Our starting design is a nanobody that lays its CDR2 along a strand of the target, backbone to backbone, while its CDR3 and nearby framework residues meet an acidic loop. The target is an SseB protein N-terminal domain-containing protein from Micavibrio aeruginosavorus.

Here is the target: MSTPDSDNANDNAPPLEELMMLAALDENATMAFYDALVGATVFVPGAVTGQTEDGPELELHVWQADDDSSFIPVFTSEALLEEATEGDPVPYLSFVMRDLLAAIDDAAITINPESDISLTLEPDEVQELLNAIIDDSEDDDDEE

And here is the nanobody: EVQLVESGGGLVQAGGSLRLSCVASGINVSDNIMAWYRQPPGNERDWVATIAEEFILKADSVKGRFTVSRDNAKNTLYLQMNSLEPEDTATYYCWDRNNNIWGQGTLVTVSS

Predicted complex (target, then binder):
Amino acid sequence: MSTPDSDNANDNAPPLEELMMLAALDENATMAFYDALVGATVFVPGAVTGQTEDGPELELHVWQADDDSSFIPVFTSEALLEEATEGDPVPYLSFVMRDLLAAIDDAAITINPESDISLTLEPDEVQELLNAIIDDSEDDDDEE
Amino acid sequence: EVQLVESGGGLVQAGGSLRLSCVASGINVSDNIMAWYRQPPGNERDWVATIAEEFILKADSVKGRFTVSRDNAKNTLYLQMNSLEPEDTATYYCWDRNNNIWGQGTLVTVSS
């Protein structure tokens, strides 16, 4: 564990893509990746399509895998989104990942599709990631 | 006890419209993250739309043809489906994310 230092604040947090790669190589690195992911800003192809009494109406792209299963594409950087769409100007939205996951908990999500390192989270894995957020708090106040 | 009861499904011709309702009890629909999902025959459940306190999310797979809304006085969530296509044939489910409770579903069949 490195000591935090104000002149190294960003150097103490590896890029999310690096944490993602480490988690792919070592299951002991998975929790660090999940912790970083849930707080990260992610980029999702989509657009504002209206305004309602319940706030803005946002439309998200749903992509199809080769086996015809559907997933929501999520990118950890604008550059990776642009690369996956081959430089076409595709409208996109940004979310804190935790908020996106809470809204689409029972849908599959693929992080950085079309890149060399991608990760698909199935609905049960999304729930596991959300539970990791809960495990970081003492949320069973009425039990024990 | 939280319960969600969907209604409004049925047989409809392609190009037609239906409005699905989800009547909630045990919760206030205005307080929770609520969603519509659908399960086409023989396939996995697909996300359609979510309505949360500060935003609505929709899947682009329905190409803007569907609108989610709620009527807080009736404690009811709606899915307005327009320009229906045969691929919209599915059982449609209402979901309360906060309690992880699903309704029983309502079947929509779109004939060509």
């Amino acid at each position: 564990m490195s000591t935090p230092d104000s002149d190294n604040a960003n150097d103490n947090a590896p890029p999310l893509e690096e944490l993602m790669m480490l988690a792919a190589l070592d299951e002991n690195a998975t929790m660090a990746f999940y912790d970083a992911l849930v707080g990260a800003t992610v980029f999702v192809p989509g657009a504002v399509t209206g305004q309602t009494e319940d706030g803005p109406e946002l439309e998200l792209h749903v992509w199809q895998a080769d086996d015809d299963s559907s997933f929501i594409p999520v990118f950890t950087s604008e550059a990776l989104l642009e690369e996956a769409t081959e430089g076409d100007p595709v409208p996109y939205l940004s979310f804190v990942m935790r908020d996106l996951l809470a809204a689409i908990d029972d849908a599959a999500i693929t992080i950085n599709p079309e890149s060399d390192i991608s990760l698909t989270l199935e609905p049960d894995e999304v729930q596991e990631l959300l539970n990791a957020i809960i495990d970081d708090s003492e949320d069973d106040d009425d039990e024990e | 006890e939280v319960q969600l009861v969907e209604s409004g499904g049925g047989l409809v011709q392609a190009g037609g419209s239906l409005r699905l309702s989800c009547v909630a009890s045990g919760i206030n629909v205005s307080d929770n993250i609520m969603a519509w999902y659908r399960q086409p025959p023989g396939n996995e459940r697909d996300w359609v739309a979510t309505i949360a306190e500060e935003f609505i999310l929709k899947a682009d797979s329905v190409k803007g043809r569907f609108t989610v809304s709620r009527d807080n006085a009736k404690n009811t969530l709606y899915l307005q489906m327009n320009s229906l296509e045969p691929e919209d044939t599915a059982t449609y489910y209402c979901w309360d994310r906060n309690n992880n409770i699903w309704g029983q579903g309502t079947l929509v069949t779109v004939s060509s």

Every structure and outcome you will meet is a computer prediction, not a measurement. Numbering is sequential along each chain, and residues belong to the nanobody unless I assign them to the target.

The stretch from Phe55 to Asp60 makes backbone hydrogen bonds with the target between its Asp54 and Val62. Trp47 rests on target Leu60, Ile72 and Ile104, and Arg97 forms a salt bridge with target Asp105. Each mutant is built on, and compared with, the best design so far, which I call the reference.

We begin with Ile33 to Leu plus Leu57 to Trp, a mutant that comes out far behind in the prediction. In the reference, Ile33 grazes target Ala102, and Leu57 sits against target Leu58 and Phe95. The mutant has no reliable placement. Tryptophan may be too bulky here, but we cannot separate the two mutations.

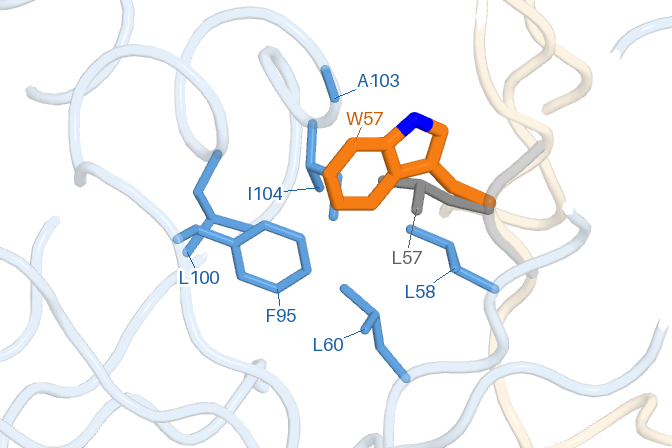
Leu57 to Trp near target Leu58 and Phe95, with the old side chain gray, the new one orange and target residues blue. In every panel, a dashed line is a polar contact in that particular model; some don't hold up in repeat predictions, and the text doesn't count them.

Thr50 to Phe also lands far behind. This CDR2 threonine touches target Ala103 and hydrogen-bonds to its backbone. Phenylalanine replaces the hydroxyl with a large ring, which may be why no convincing complex emerges.

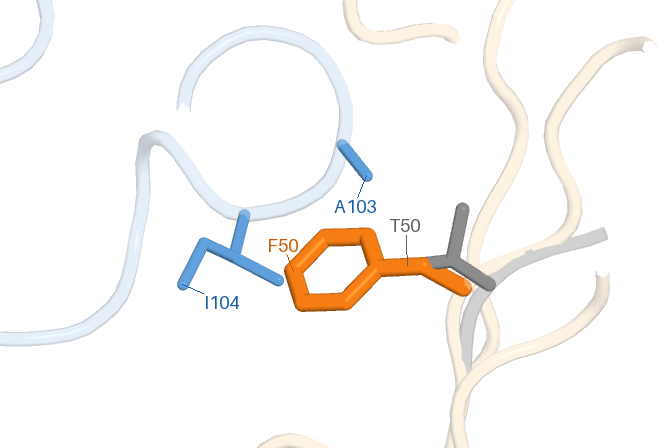
Thr50 to Phe beside target Ala103 and Ile104.

With Phe55 to Glu, the prediction puts the mutant far behind. The original ring lies on target Pro56 and Ala103, whereas the mutant's position is uncertain. Plausibly, a negative charge is unwelcome on that nonpolar patch, so near target Asp54.

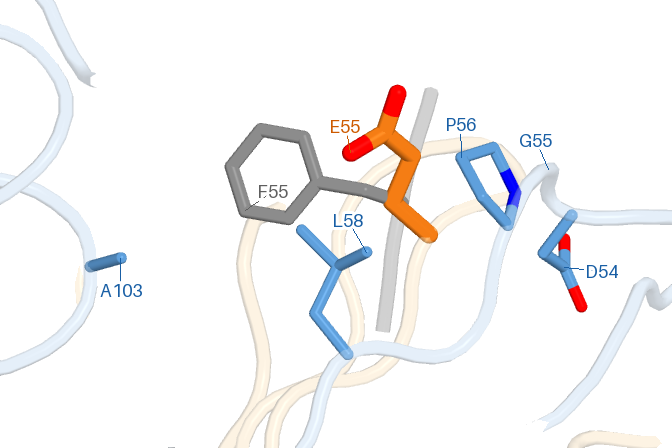
Phe55 to Glu, laid onto the reference's pose, with target Asp54, Pro56 and Ala103.

Next come Glu53 to Pro and Glu54 to Asp, which together come out ahead in the prediction. Before and after, these CDR2 positions only brush the target loop around its Asp54. Elsewhere, framework Arg45 gains a salt bridge to target Asp106. Proline might steady the turn, though the local contacts do not explain the gain. Both mutations enter the reference.

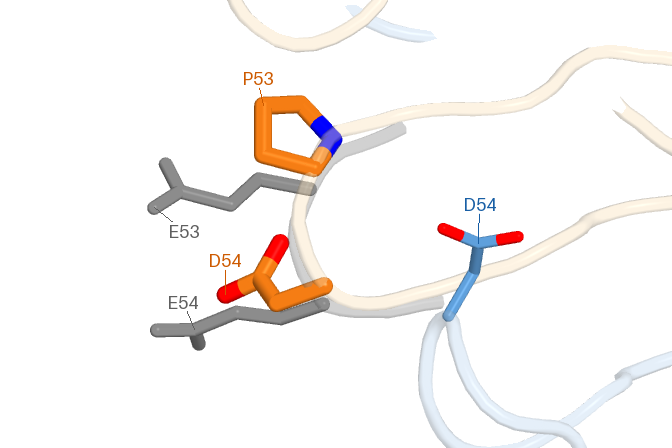
Glu53 to Pro and Glu54 to Asp near target Asp54.

Ala59 to Ile falls far behind this new reference. The alanine sits within the paired strand, just reaching target Glu59, Leu60 and Val62. With isoleucine the nanobody finds no dependable fit, suggesting little room for a larger, branched side chain.

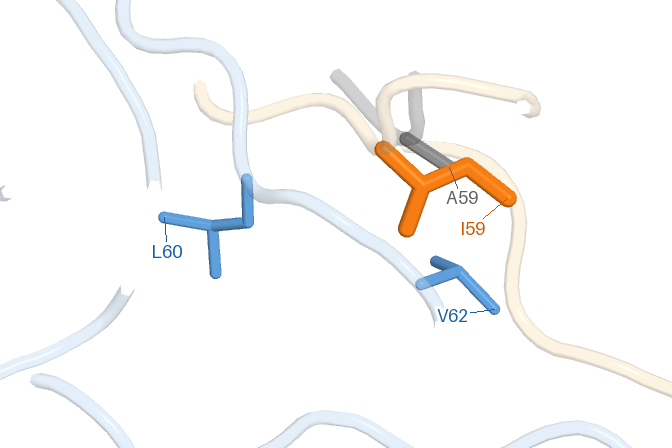
Ala59 to Ile beside target Leu60 and Val62.

Combining Ser30 to Gly with Ala52 to Ile leaves us far behind in the prediction. Position 30, in CDR1, has no lasting contact either way, and position 52 still skims target Asp54. But Phe55 shifts from target Ala103 onto target Leu58 and Phe95, losing its backbone bond to target Asp54. The cost may therefore be indirect, and could come from either mutation.

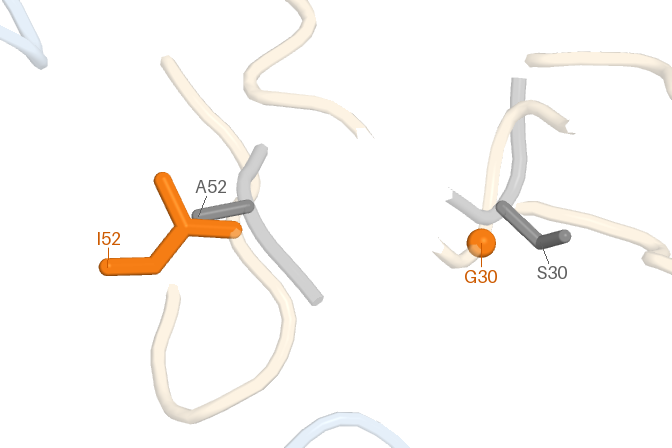
Ser30 to Gly and Ala52 to Ile, with no target residue near enough to draw.

Now take Thr50 to Ile with Ile56 to Lys: this pair comes out far behind. Ile50 leans on target Ile104 but cannot supply the hydrogen bond to target Ala103. Lys56 keeps the backbone pairing while losing touch with target Asp54. Trp47 also leaves target Ile104, and the Arg45 salt bridge disappears. New contacts from Leu57 and Lys58 apparently do not compensate.

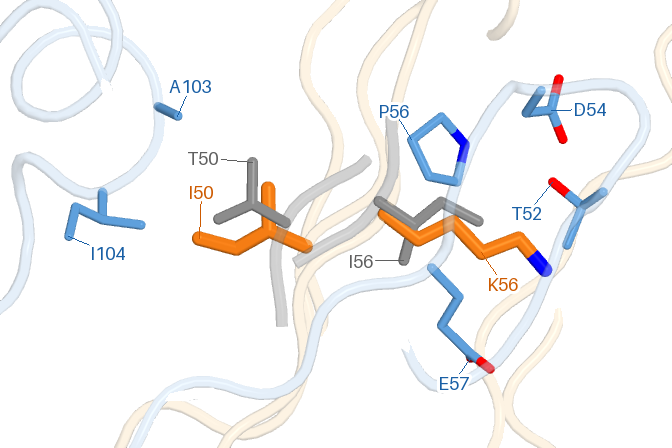
Thr50 to Ile and Ile56 to Lys with target Thr52, Glu57, Ala103 and Ile104.

Asn100 to Gly, in CDR3, moves ahead in the prediction. The asparagine scarcely reaches target Gln127, and glycine makes no persistent contact, while Leu57 gains one with target Ile104. Glycine allows backbone shapes that other residues resist, so perhaps the nanobody settles more comfortably. We carry Gly100 forward.

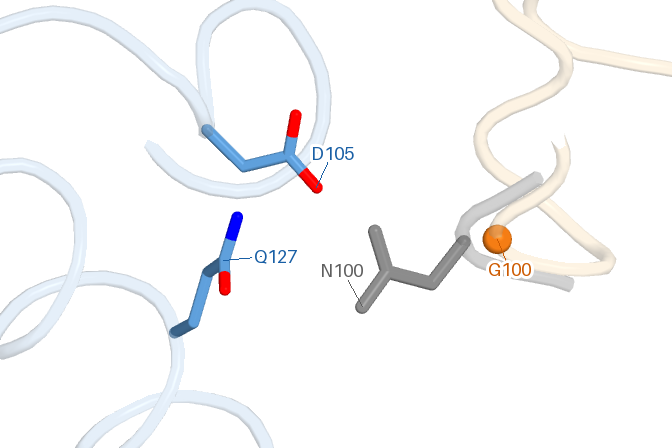
Asn100 to Gly near target Asp105 and Gln127.

The mutant with Phe55 to Thr and Ile56 to Ala ends up far behind. In the reference, Phe55 covers target Ala103, and Ile56 lies across target Thr52, Asp54 and Glu57. Shrinking both yields no trustworthy arrangement, possibly because too much nonpolar surface goes at once.

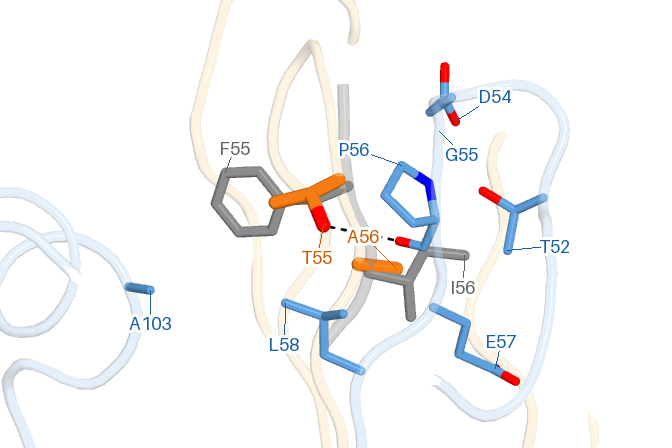
Phe55 to Thr and Ile56 to Ala with target Thr52, Asp54, Glu57 and Ala103.

For Leu57 to Thr with Arg97 to Lys, the predicted result is again far behind. Thr57 keeps target Leu58 but trades contact with target Ile104 for a hydrogen bond to the backbone of target Ala103. Lys97 bonds to the target backbone at Leu101, Ala102 and Ile104, yet lacks arginine's salt bridge to target Asp105. Trp102 loses target Asp106 too. Notice that preserving a charge need not preserve its partner.

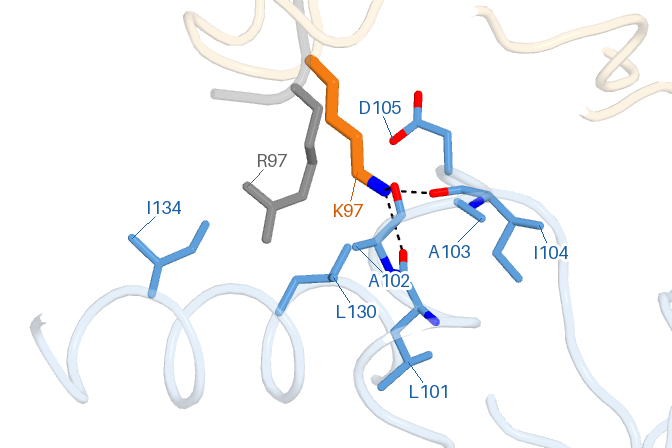
Arg97 to Lys among target Leu101, Ala102, Ile104 and Asp105.

Ala52 to His with Ile56 to Thr comes out about level, so the reference stays. His52, like alanine, merely grazes target Asp54. Thr56 gives up isoleucine's packing but retains the backbone bonds to target Pro56 and Leu58. Meanwhile Phe55 moves from target Ala103 to target Pro56, and Arg97 releases target Ala102. I infer that backbone pairing may matter more at position 56 than side-chain packing.

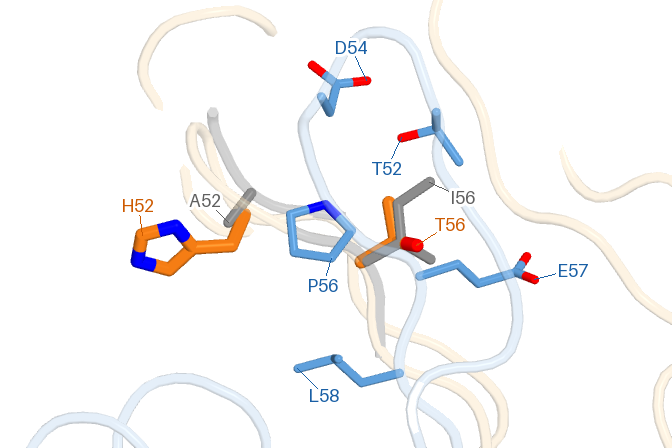
Ala52 to His and Ile56 to Thr with target Asp54, Pro56 and Leu58.

Pro53 to Glu, together with Leu57 to Ile, comes out behind in the prediction. Position 53 remains at the fringe, by target Asp54. Ile57 keeps target Leu58 and exchanges target Ile104 for target Leu60 and Phe95, while Trp95 and Arg97 lose some packing on the target. Either removing the proline or changing the side chain's branching could be responsible.

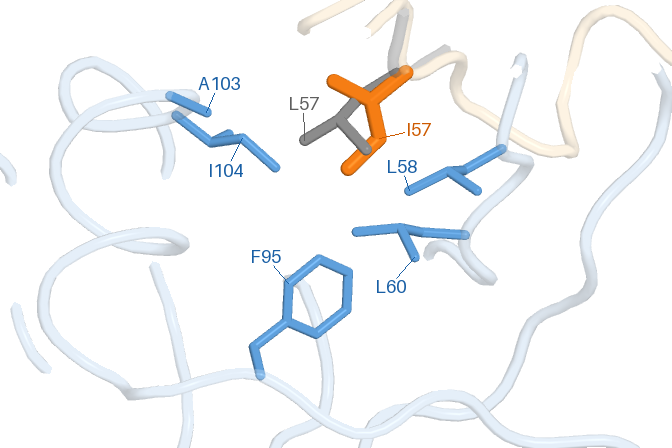
Leu57 to Ile among target Leu58, Leu60, Phe95 and Ile104.

With Ala52 to Thr and Phe55 to Ile, the prediction puts the mutant ahead. Position 52 still hardly meets target Asp54. Ile55 keeps the backbone bond to that residue and nestles against target Pro56 and Leu58 in place of target Ala103, although Arg97 lets go of target Ala102. Isoleucine is nonpolar and suits strands, which may help, but the credit belongs to the pair. Both join the reference.

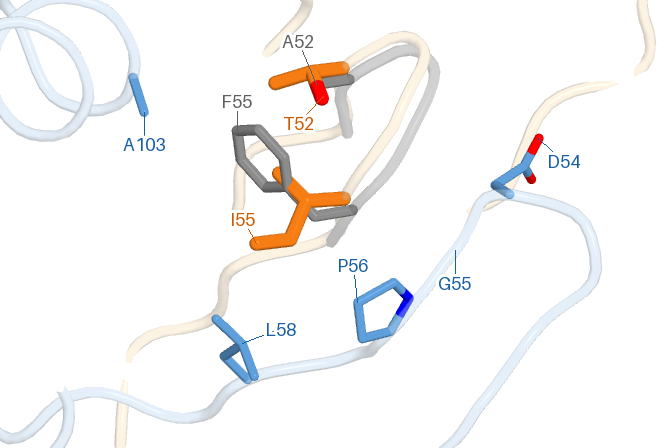
Ala52 to Thr and Phe55 to Ile with target Asp54, Pro56 and Leu58.

Ile33 to Val plus Leu57 to Pro drops far behind. In the reference, Ile33 contacts target Ala102, and Leu57 meets target Leu58, Phe95 and Ile104. The mutant cannot be placed with confidence. Proline restricts the backbone and could well distort the paired strand, though the shorter valine may contribute.

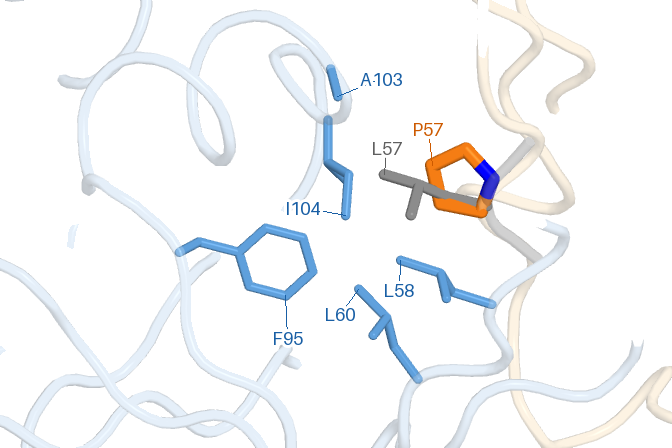
Leu57 to Pro, laid onto the reference's pose, with target Leu58, Phe95 and Ile104.

Thr50 to Lys comes out far behind in the prediction. Lysine keeps a hydrogen bond to target Ala103, reaches target Ile104 and forms a salt bridge with target Asp106. However, Arg45 and Trp102 lose that same aspartate, and Trp95 loses its hydrogen bond to target Asp105. The long side chain seems to make its contacts at its neighbours' expense.

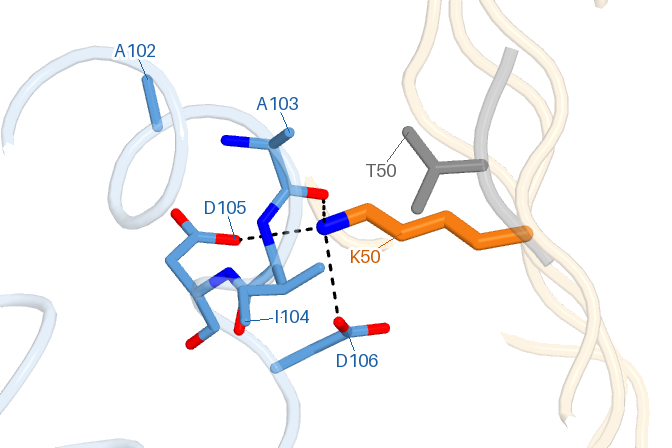
Thr50 to Lys beside target Ala103, Ile104 and Asp106.

The best design overall therefore carries Ala52 to Thr, Glu53 to Pro, Glu54 to Asp, Phe55 to Ile and Asn100 to Gly. It comes out far ahead of the start, with a confidently predicted interface.

Here is its sequence: EVQLVESGGGLVQAGGSLRLSCVASGINVSDNIMAWYRQPPGNERDWVATITPDIILKADSVKGRFTVSRDNAKNTLYLQMNSLEPEDTATYYCWDRNNGIWGQGTLVTVSS

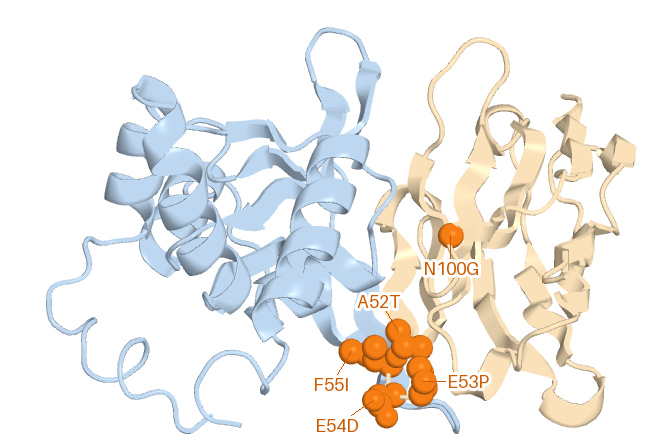
The whole final complex, with the target pale blue, the nanobody pale orange and the side chains that differ from the start as orange spheres.

So what does this target want? The predictions favor a CDR2 strand whose positions 55, 56, 58 and 60 pair with the target backbone at Asp54, Pro56, Leu58 and Leu60. Beside it they favor nonpolar side chains, with Ile55, Leu57 and Trp47 covering the target's hydrophobic surface. The favored design answers the target's acids with Lys58 at target Glu57, Arg70 at target Asp54, Arg97 at target Asp105 and Arg45 at target Asp106, while Tyr37, Trp95 and Trp102 surround those last two aspartates.

The predictions also favor a small, hydrogen-bonding threonine at 50, alanine at 59 and glycine at 100, with the Pro53 and Asp54 pair at the nanobody's edge. They argue against extra bulk at 50 or 59, a negative charge at 55, and new salt bridges that displace existing contacts. Every mutant replacing Leu57 also falls behind, though always alongside a second mutation, so leucine is the cautious choice there.